Student: The nanobody covers the C-terminal stretch of bacterial molybdenum cofactor biosynthesis protein MoaE, along with a neighbouring helix and loop.

The target is: MTYVELLDTPLEPESLRRRCESPLKGGVVVFCGEVRSVTGDETTEFLEYEAYVEMAVKQMEKIAEEAASRWDAHVAVSHRTGRLIPGEVAVVCVAACAHRAEAFECCRFLIDRVKADVPIWKK

The starting binder is: EVQLVESGGGLVQPGGSLTLSCAASGFTVSSYLMAWYRQAPGKKRELVAFITRVGDIDYMDSVKGRFTISRDNAKNSVYLQMNSLRAEDTAVYYCAAQEDIYSEPSWGQGTLVTVSS

Predicted complex (target, then binder):
Amino acid sequence: MTYVELLDTPLEPESLRRRCESPLKGGVVVFCGEVRSVTGDETTEFLEYEAYVEMAVKQMEKIAEEAASRWDAHVAVSHRTGRLIPGEVAVVCVAACAHRAEAFECCRFLIDRVKADVPIWKK
Amino acid sequence: EVQLVESGGGLVQPGGSLTLSCAASGFTVSSYLMAWYRQAPGKKRELVAFITRVGDIDYMDSVKGRFTISRDNAKNSVYLQMNSLRAEDTAVYYCAAQEDIYSEPSWGQGTLVTVSS
Repeated sequence: MTYVELLDTPLEPESLRRRCESPLKGGVVVFCGEVRSVTGDETTEFLEYEAYVEMAVKQMEKIAEEAASRWDAHVAVSHRTGRLIPGEVAVVCVAACAHRAEAFECCRFLIDRVKADVPIWKK
Repeated sequence: EVQLVESGGGLVQPGGSLTLSCAASGFTVSSYLMAWYRQAPGKKRELVAFITRVGDIDYMDSVKGRFTISRDNAKNSVYLQMNSLRAEDTAVYYCAAQEDIYSEPSWGQGTLVTVSS
């Protein structure tokens, strides 16, 4: 089971976690990437993410499918587009696996690949 | 220091071909998502093509089958082969490099492509 979405509205981490639930998956890890008010020496008032939706979703689907296969996992990935302010959630990654070790590894893979290999650009 | 230098732009007739080059320094092109963007006068900048670290490639719909992105790790360079050029392909083309979505992308200065009779 994989689920991906690219939204210009607030992300809902609990909804994504529930999509991944299974009686066979006892280890669930949720990662939320949230906008910080300070990055280095600078104060952030807002961030804006731009994406070409079809290209970005295809990459997210490939990443999610690879993760689900490698770790026998239920996975969900959600990313925000448009304007965000500090405290808002920019990305959610969920990995549900049989045990906690696989869930942590899988979720780490999800966020690392999304950060590096999806054409979503900060303006 | 990260630097991207585009070259290969010029004037070409409709139906013609050009190869754009992007020479990178300060990083390894295979460790970044590399992309070509273009911007025509009075229009928003648009993503033309990209190649990921693992070699996944995609294109905007209007250039599929006509343009090819490629990467040469030995020369630390990325290319855009443009065939069957049309007037609507006229734009300044920019090479871009993205380490991750939390960092600002690096941009070249651009190379002008003009498709005109």

How should I read the results?

Tutor: Both structures and binding outcomes are computed, with nothing measured. Numbering runs sequentially along each chain, without an antibody scheme. Edited positions are the binder's, and the residues they touch are the target's. Each round is compared with the incumbent, the best design so far.

Student: Round 1 changes Y to E at position 102 and E to R at position 104, in CDR3. Y102 touches K115 and makes a backbone hydrogen bond to K122, which E104 grazes. How would you classify the variant?

Tutor: Predicted to enhance affinity, so both edits stay. E102 keeps those contacts, while R104 lies against K122 and K123 and hydrogen-bonds to the K123 backbone. That added reach may explain the gain, though neither edit is isolated.

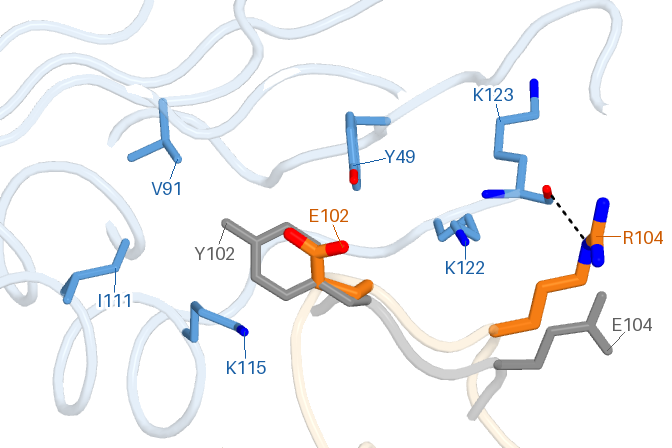
Y to E at position 102 and E to R at position 104, with old side chains gray, new ones orange and target residues, including K115, K122 and K123, blue. Here and below, any dashes link polar atoms that lie close in one sampled model; the text follows the consensus of the predictions, so the two can differ.

Student: Round 2 changes A to V at position 35 in CDR1 and Y to I at position 59 in CDR2. A35 touches W121, and Y59 brushes M55. Is it an upgrade?

Tutor: No, it's a predicted sideways move, and the incumbent stays. V35 has no lasting contact, and I59 remains peripheral to M55.

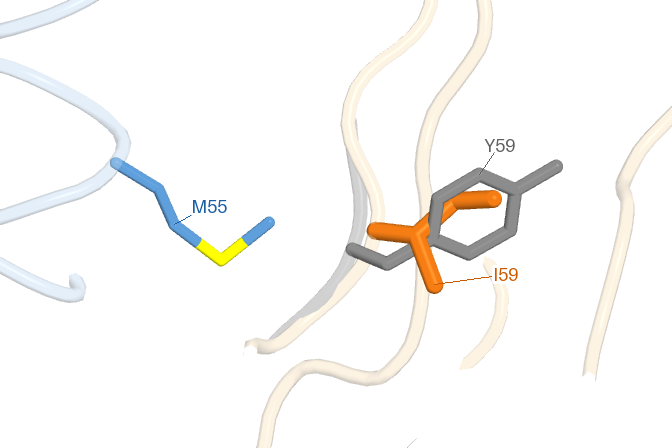
Y to I at position 59, beside target M55.

Student: Round 3 changes R to T at position 53 in CDR2, plus A to P at position 97 and P to A at position 105 in CDR3. R53 touches A116 and salt-bridges D117; P105 rests on W121, which A97 skims. What is your estimate for binding?

Tutor: Much weaker, by this prediction. The binder cannot be placed reliably, so the cause is unclear.

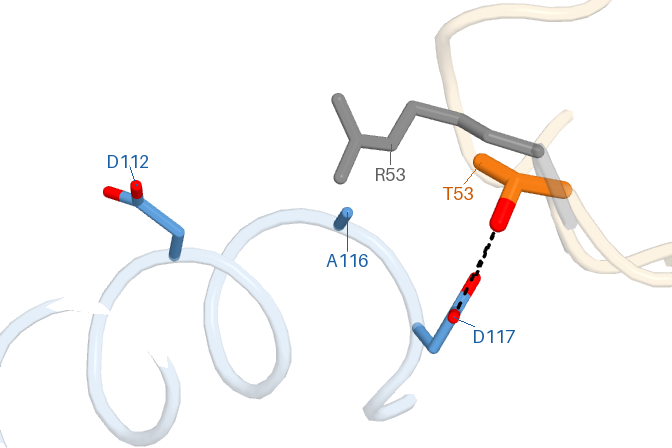
R to T at position 53, near target A116 and D117.

Student: Round 4 changes L to I at position 33 in CDR1 and P to L at position 105. Both old residues touch W121, and L33 also meets D117, V118 and P119. How does it classify?

Tutor: Strongly affinity-reducing in the prediction, with no dependable binding geometry. Both replacements are hydrophobic, so shape may matter around W121.

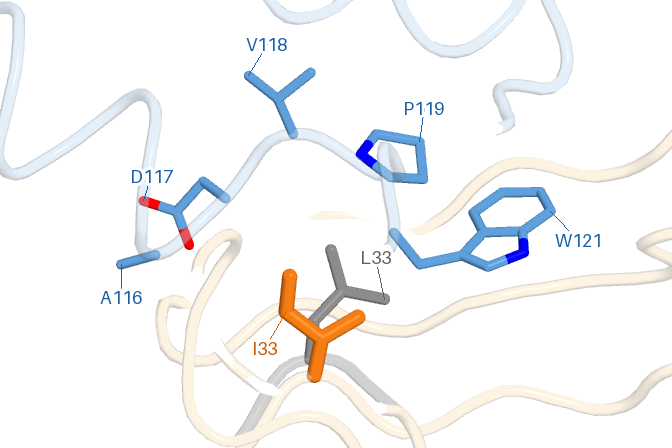
L to I at position 33, near target D117, P119 and W121.

Student: Round 5 changes R to K at position 53 and R to E at position 104. R53 pairs with D117, and R104 lies along K122 and K123. Does it improve on the incumbent?

Tutor: No, it's a predicted downgrade. K53 touches A116 but loses D117, and E104 makes no stable contact. Either loss could contribute.

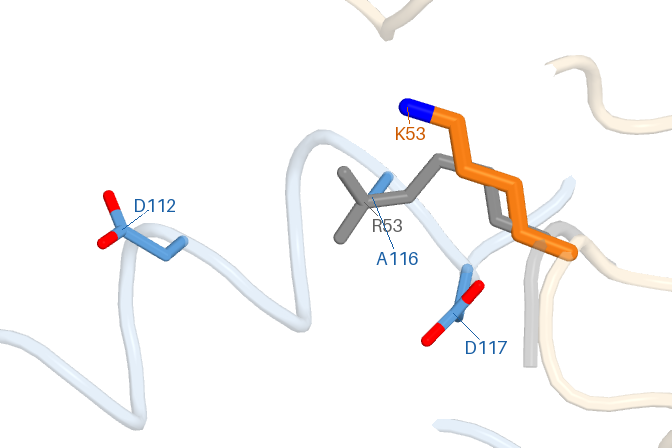
R to K at position 53, near target A116 and D117.

Student: Round 6 changes V to R at position 54 in CDR2 and Q to R at position 98 in CDR3. V54 grazes R113 and D117; Q98 touches W121 and hydrogen-bonds to the I120 backbone. Is binding strengthened, weakened or preserved?

Tutor: Strengthened, by this prediction, and both edits carry forward. R54 salt-bridges E66, although it sits against the similarly charged R113. R98 keeps W121 and bonds to the backbones of K115, A116, V118 and I120. Arginine's hydrogen-bond donors plausibly suit the carbonyls exposed where the target's helix ends, but either edit could be helping.

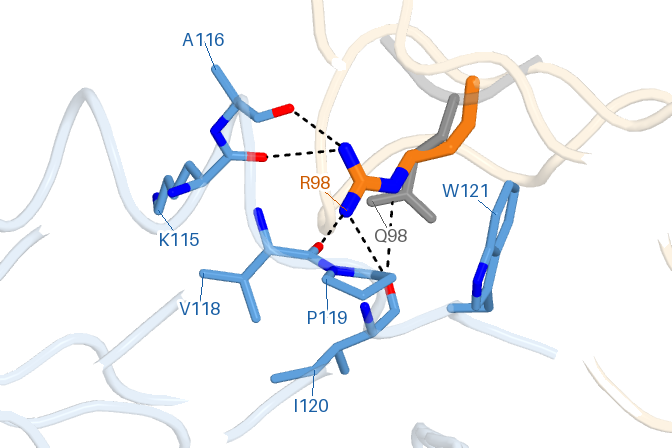
Q to R at position 98, with target K115, A116, V118, I120 and W121.

Student: Round 7 changes A to Y at position 97, E to W at position 102 and P to W at position 105. A97 and P105 border W121, while E102 now bonds to Y49 and salt-bridges K122. Which class is this?

Tutor: Affinity-reducing, as modelled. W102 trades polar bonds for packing against Y49, V91, I111 and K115, and Y97 finds no regular partner. W105 touches W121, but binder L33, A35 and Y37 lose interactions with it, suggesting crowding.

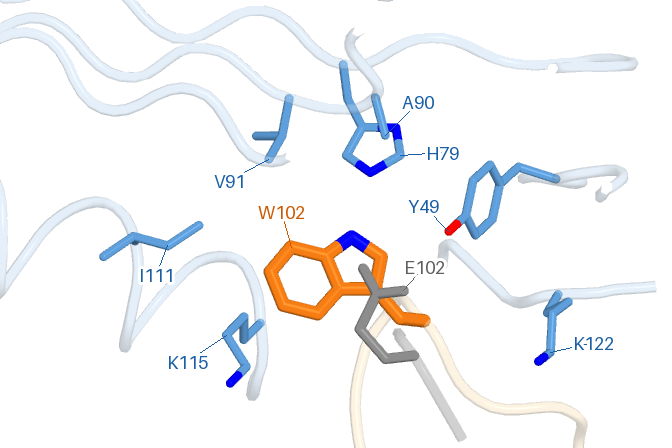
E to W at position 102, among target Y49, V91, I111 and K115.

Student: Round 8 changes L to Y at position 33, plus A to W at position 96 and I to Q at position 101 in CDR3. L33 and A96 touch W121; I101 nestles among Y49, V114, K115 and I120. Is that an upgrade?

Tutor: No, it's a large predicted downgrade. Y33 and Q101 add hydrogen bonds to the target's backbone, and W96 touches W121, but binder A35 and Y37 lose that tryptophan. The new bonds apparently cannot repay the disturbed hydrophobic packing.

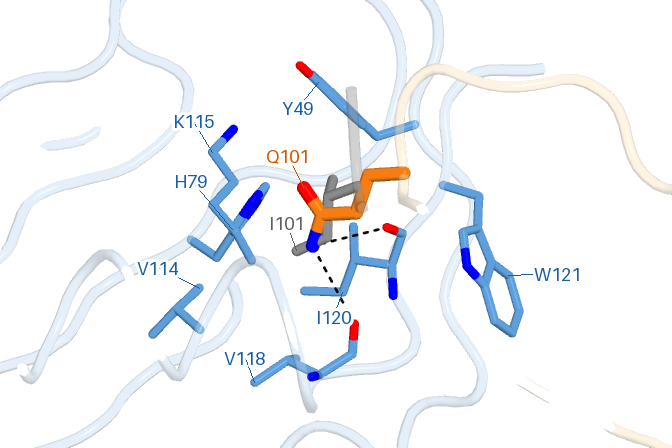
I to Q at position 101, among target Y49, V114, K115 and I120.

Student: Round 9 changes I to T at position 57 in CDR2, plus E to M at position 99 and I to Y at position 101 in CDR3. I57 has no persistent contact, E99 skims A116, and I101 occupies that same patch. What do you expect for binding?

Tutor: Much weaker, by this estimate. T57 and M99 engage nothing consistently. Y101 bonds to H79 and keeps K115 but loses Y49, V114 and I120, so the ring may fit poorly.

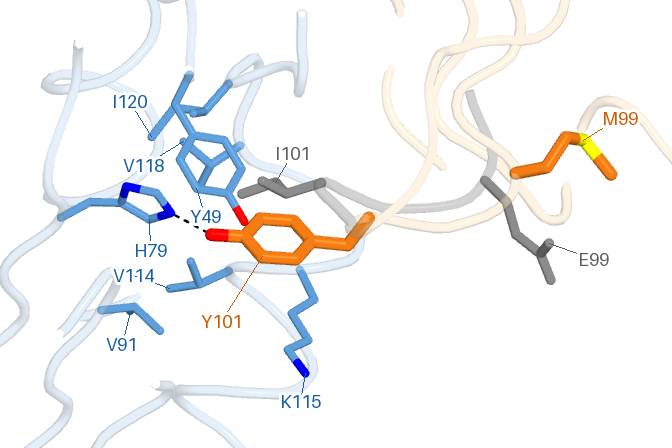
I to Y at position 101 and E to M at position 99, with target Y49, H79 and K115.

Student: Round 10 changes T to S at position 52, where CDR2 touches D117. Is that enhancing, reducing or neutral?

Tutor: Affinity-enhancing in the prediction, so it joins the incumbent. S52 still touches D117, and binder D56 gains packing against Q59. Removing a methyl group may let the loop settle, though the contacts explain little.

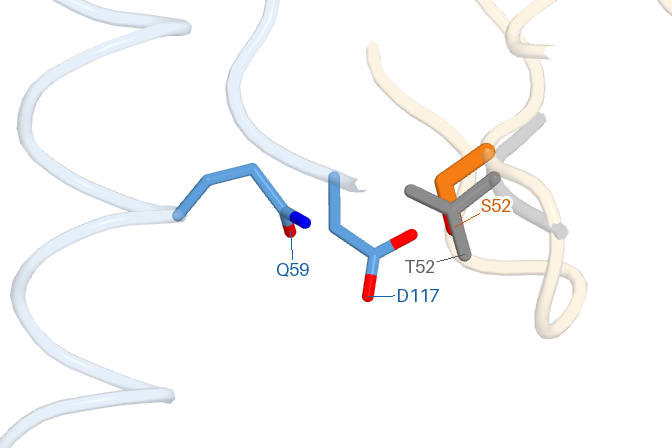
T to S at position 52, near target Q59 and D117.

Student: Round 11 changes R to Q at position 98 and D to N at position 100. R98 bonds along the target's backbone, and D100 touches K115. Is this a step up?

Tutor: No, it's a steep predicted drop. N100 still touches K115, whereas Q98 keeps W121 but bonds only to I120. The lost backbone bonds are the likelier cause.

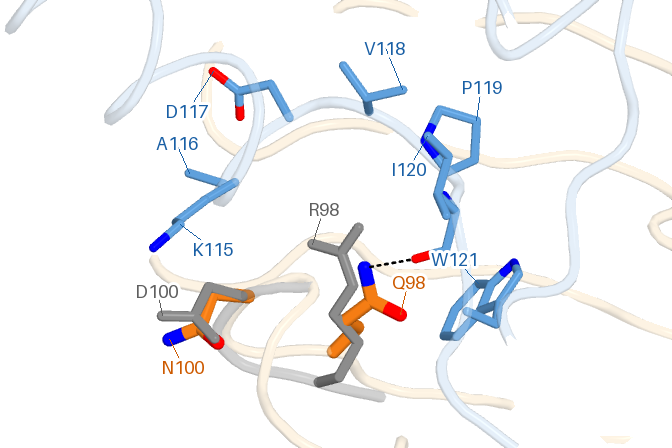
R to Q at position 98 and D to N at position 100, beside target K115 through W121.

Student: Round 12 changes S to K at position 52, R to Y at position 53 and I to M at position 101. S52 touches D117, R53 touches A116, and I101 sits against Y49, H79, V114, K115 and I120. What is your estimate?

Tutor: Binding is predicted to weaken greatly. No trustworthy arrangement emerges, so no single edit can be blamed.

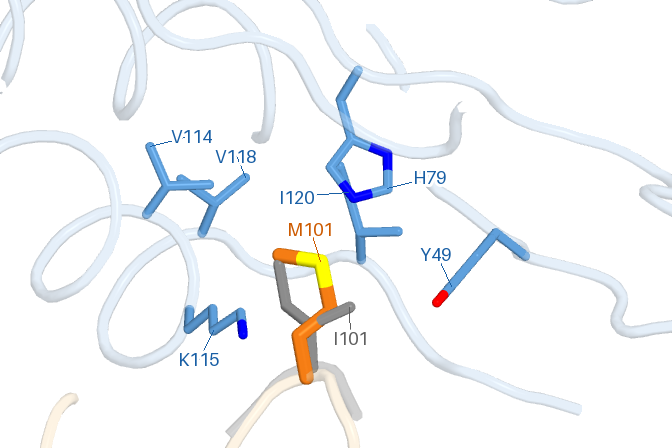
I to M at position 101, among target Y49, H79, V114 and I120.

Student: Round 13 changes Y to F at position 59, at the edge of M55, and R to L at position 98, where arginine holds the target's backbone. How would you class it?

Tutor: Strongly affinity-reducing, as computed. F59 still brushes M55. L98 only grazes P119, I120 and W121, and binder L33, A35 and Y37 lose interactions with W121. Leucine's side chain cannot donate hydrogen bonds, which probably loosens this region.

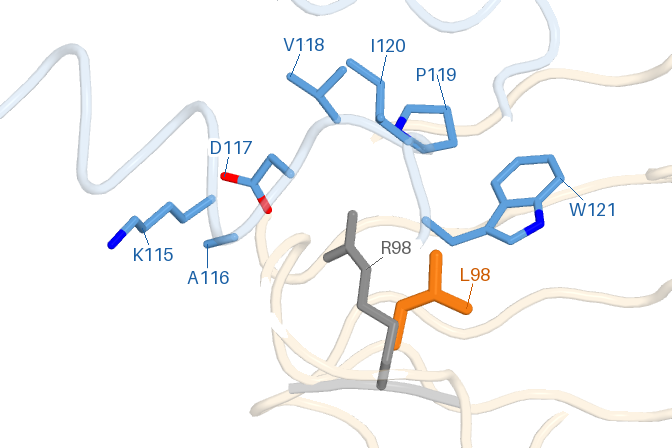
R to L at position 98, beside target K115 through W121.

Student: Round 14 changes S to T at position 31 in CDR1, R to K at position 98 and E to Y at position 102. S31 has no regular partner, R98 holds the backbone, and E102 bonds to Y49 and salt-bridges K115 and K122. Is it an upgrade?

Tutor: No, it's a large predicted downgrade, without a credible placement. Positive charge alone may be insufficient at position 98, though the edits are not separated.

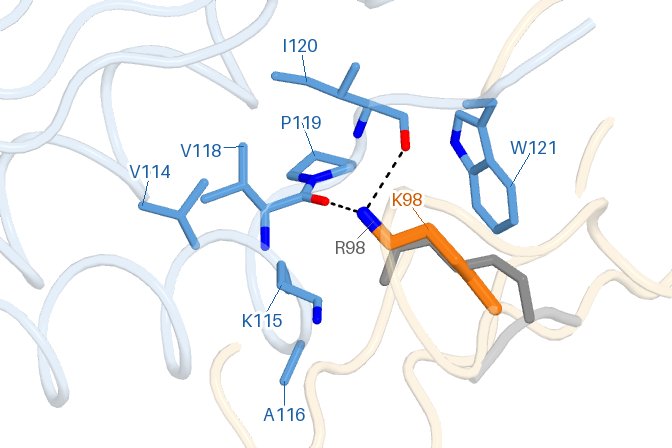
R to K at position 98, near target K115, A116, V118 and I120.

Student: Round 15 changes R to T at position 53, R to V at position 54 and E to Y at position 102. R53 touches A116, R54 pairs with E66 beside R113, and E102 engages Y49, K115 and K122. Does binding strengthen, weaken or hold?

Tutor: It strengthens, by this prediction, and all three edits stay. T53 hydrogen-bonds to D117, and V54 touches R113 without charge repulsion. Y102 lies against Y49, H79 and K115 and bonds to H79. These gains seemingly outweigh the lost salt bridges. T53 and Y102 also appear in rounds 3 and 14 respectively, so those losses probably reflect their companion edits or context.

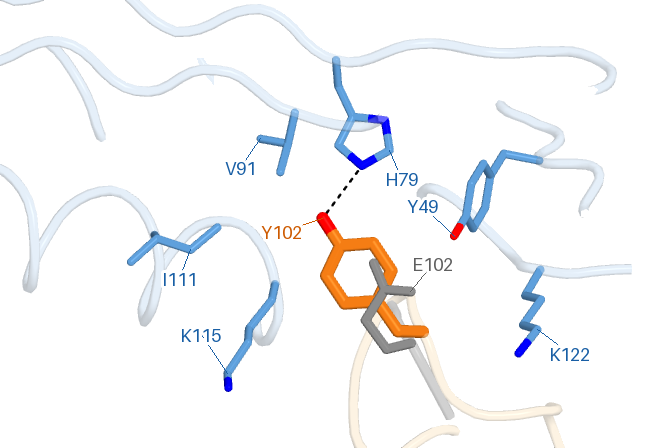
E to Y at position 102, among target Y49, H79, K115 and K122.

Student: Round 16 changes T to K at position 53 and R to T at position 98. T53 bonds to D117, and R98 to the backbones of A116, V118 and I120. Which class does this fall in?

Tutor: Predicted to reduce affinity sharply, with no reliable docking. Threonine is probably too short to replace R98, although K53 may contribute.

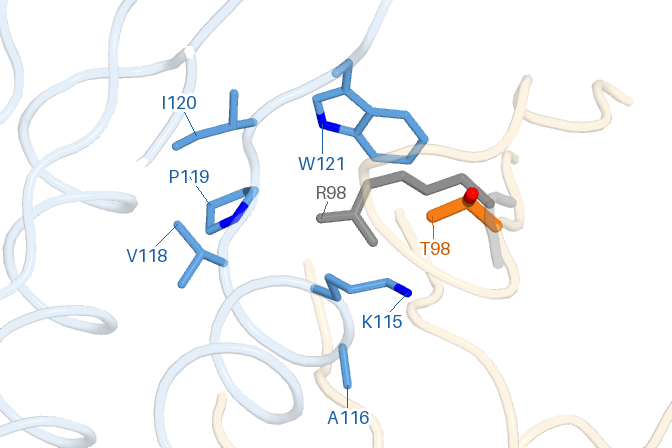
R to T at position 98, near target A116, V118, I120 and W121.

Student: Round 17 changes L to K at position 33, D to A at position 56 in CDR2 and R to L at position 98. L33 touches D117, P119 and W121; D56 bonds to Q59 and salt-bridges K62 and R113; R98 holds the backbone. Does it beat the incumbent?

Tutor: No, it's a major predicted downgrade, and the binder's position is uncertain. The edits plausibly remove packing, charge pairing and hydrogen bonding together.

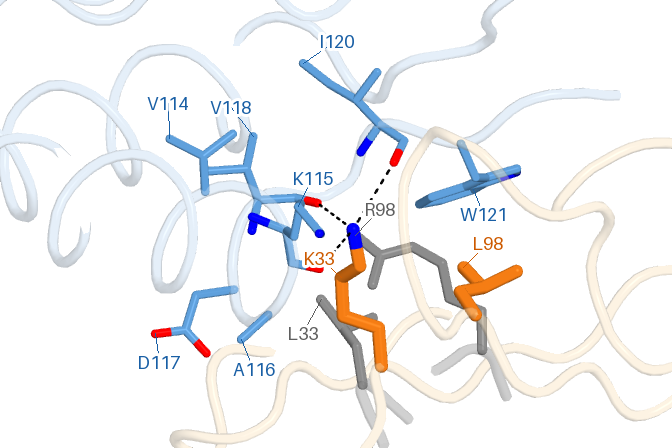
L to K at position 33 and R to L at position 98, near target D117, V118, I120 and W121.

Student: Which design comes out best?

Tutor: The round 15 incumbent, predicted to bind far better than the start. It differs by S52, T53, R98 and R104, with positions 54 and 102 back at their original residues.

Its sequence is: EVQLVESGGGLVQPGGSLTLSCAASGFTVSSYLMAWYRQAPGKKRELVAFISTVGDIDYMDSVKGRFTISRDNAKNSVYLQMNSLRAEDTAVYYCAAREDIYSRPSWGQGTLVTVSS

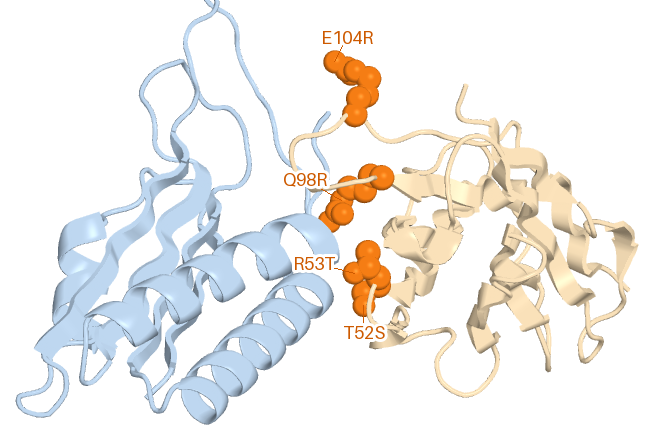
The whole final complex, with the target pale blue, the binder pale orange and side chains that differ from the start as orange spheres.

Student: What does this target want from a binder?

Tutor: The predictions favor arginine at binder position 98, bonding to the target's backbone at A116, V118 and I120. Every variant replacing it fares far worse, though always with other edits. They also favor binder L33, A35, Y37 and P105 around target W121, and I101 in the largely hydrophobic patch by Y49, V114 and I120. Position 102 accommodates tyrosine or glutamate, while R104 has less direct support.

In CDR2, they favor small polar S52 and T53 against target D117, F50 against M55, and acidic D56 and D58 facing K62, R113 and K58. They disfavor extra bulk around target W121 and combinations that replace binder I101 or R98, even when new hydrogen bonds appear.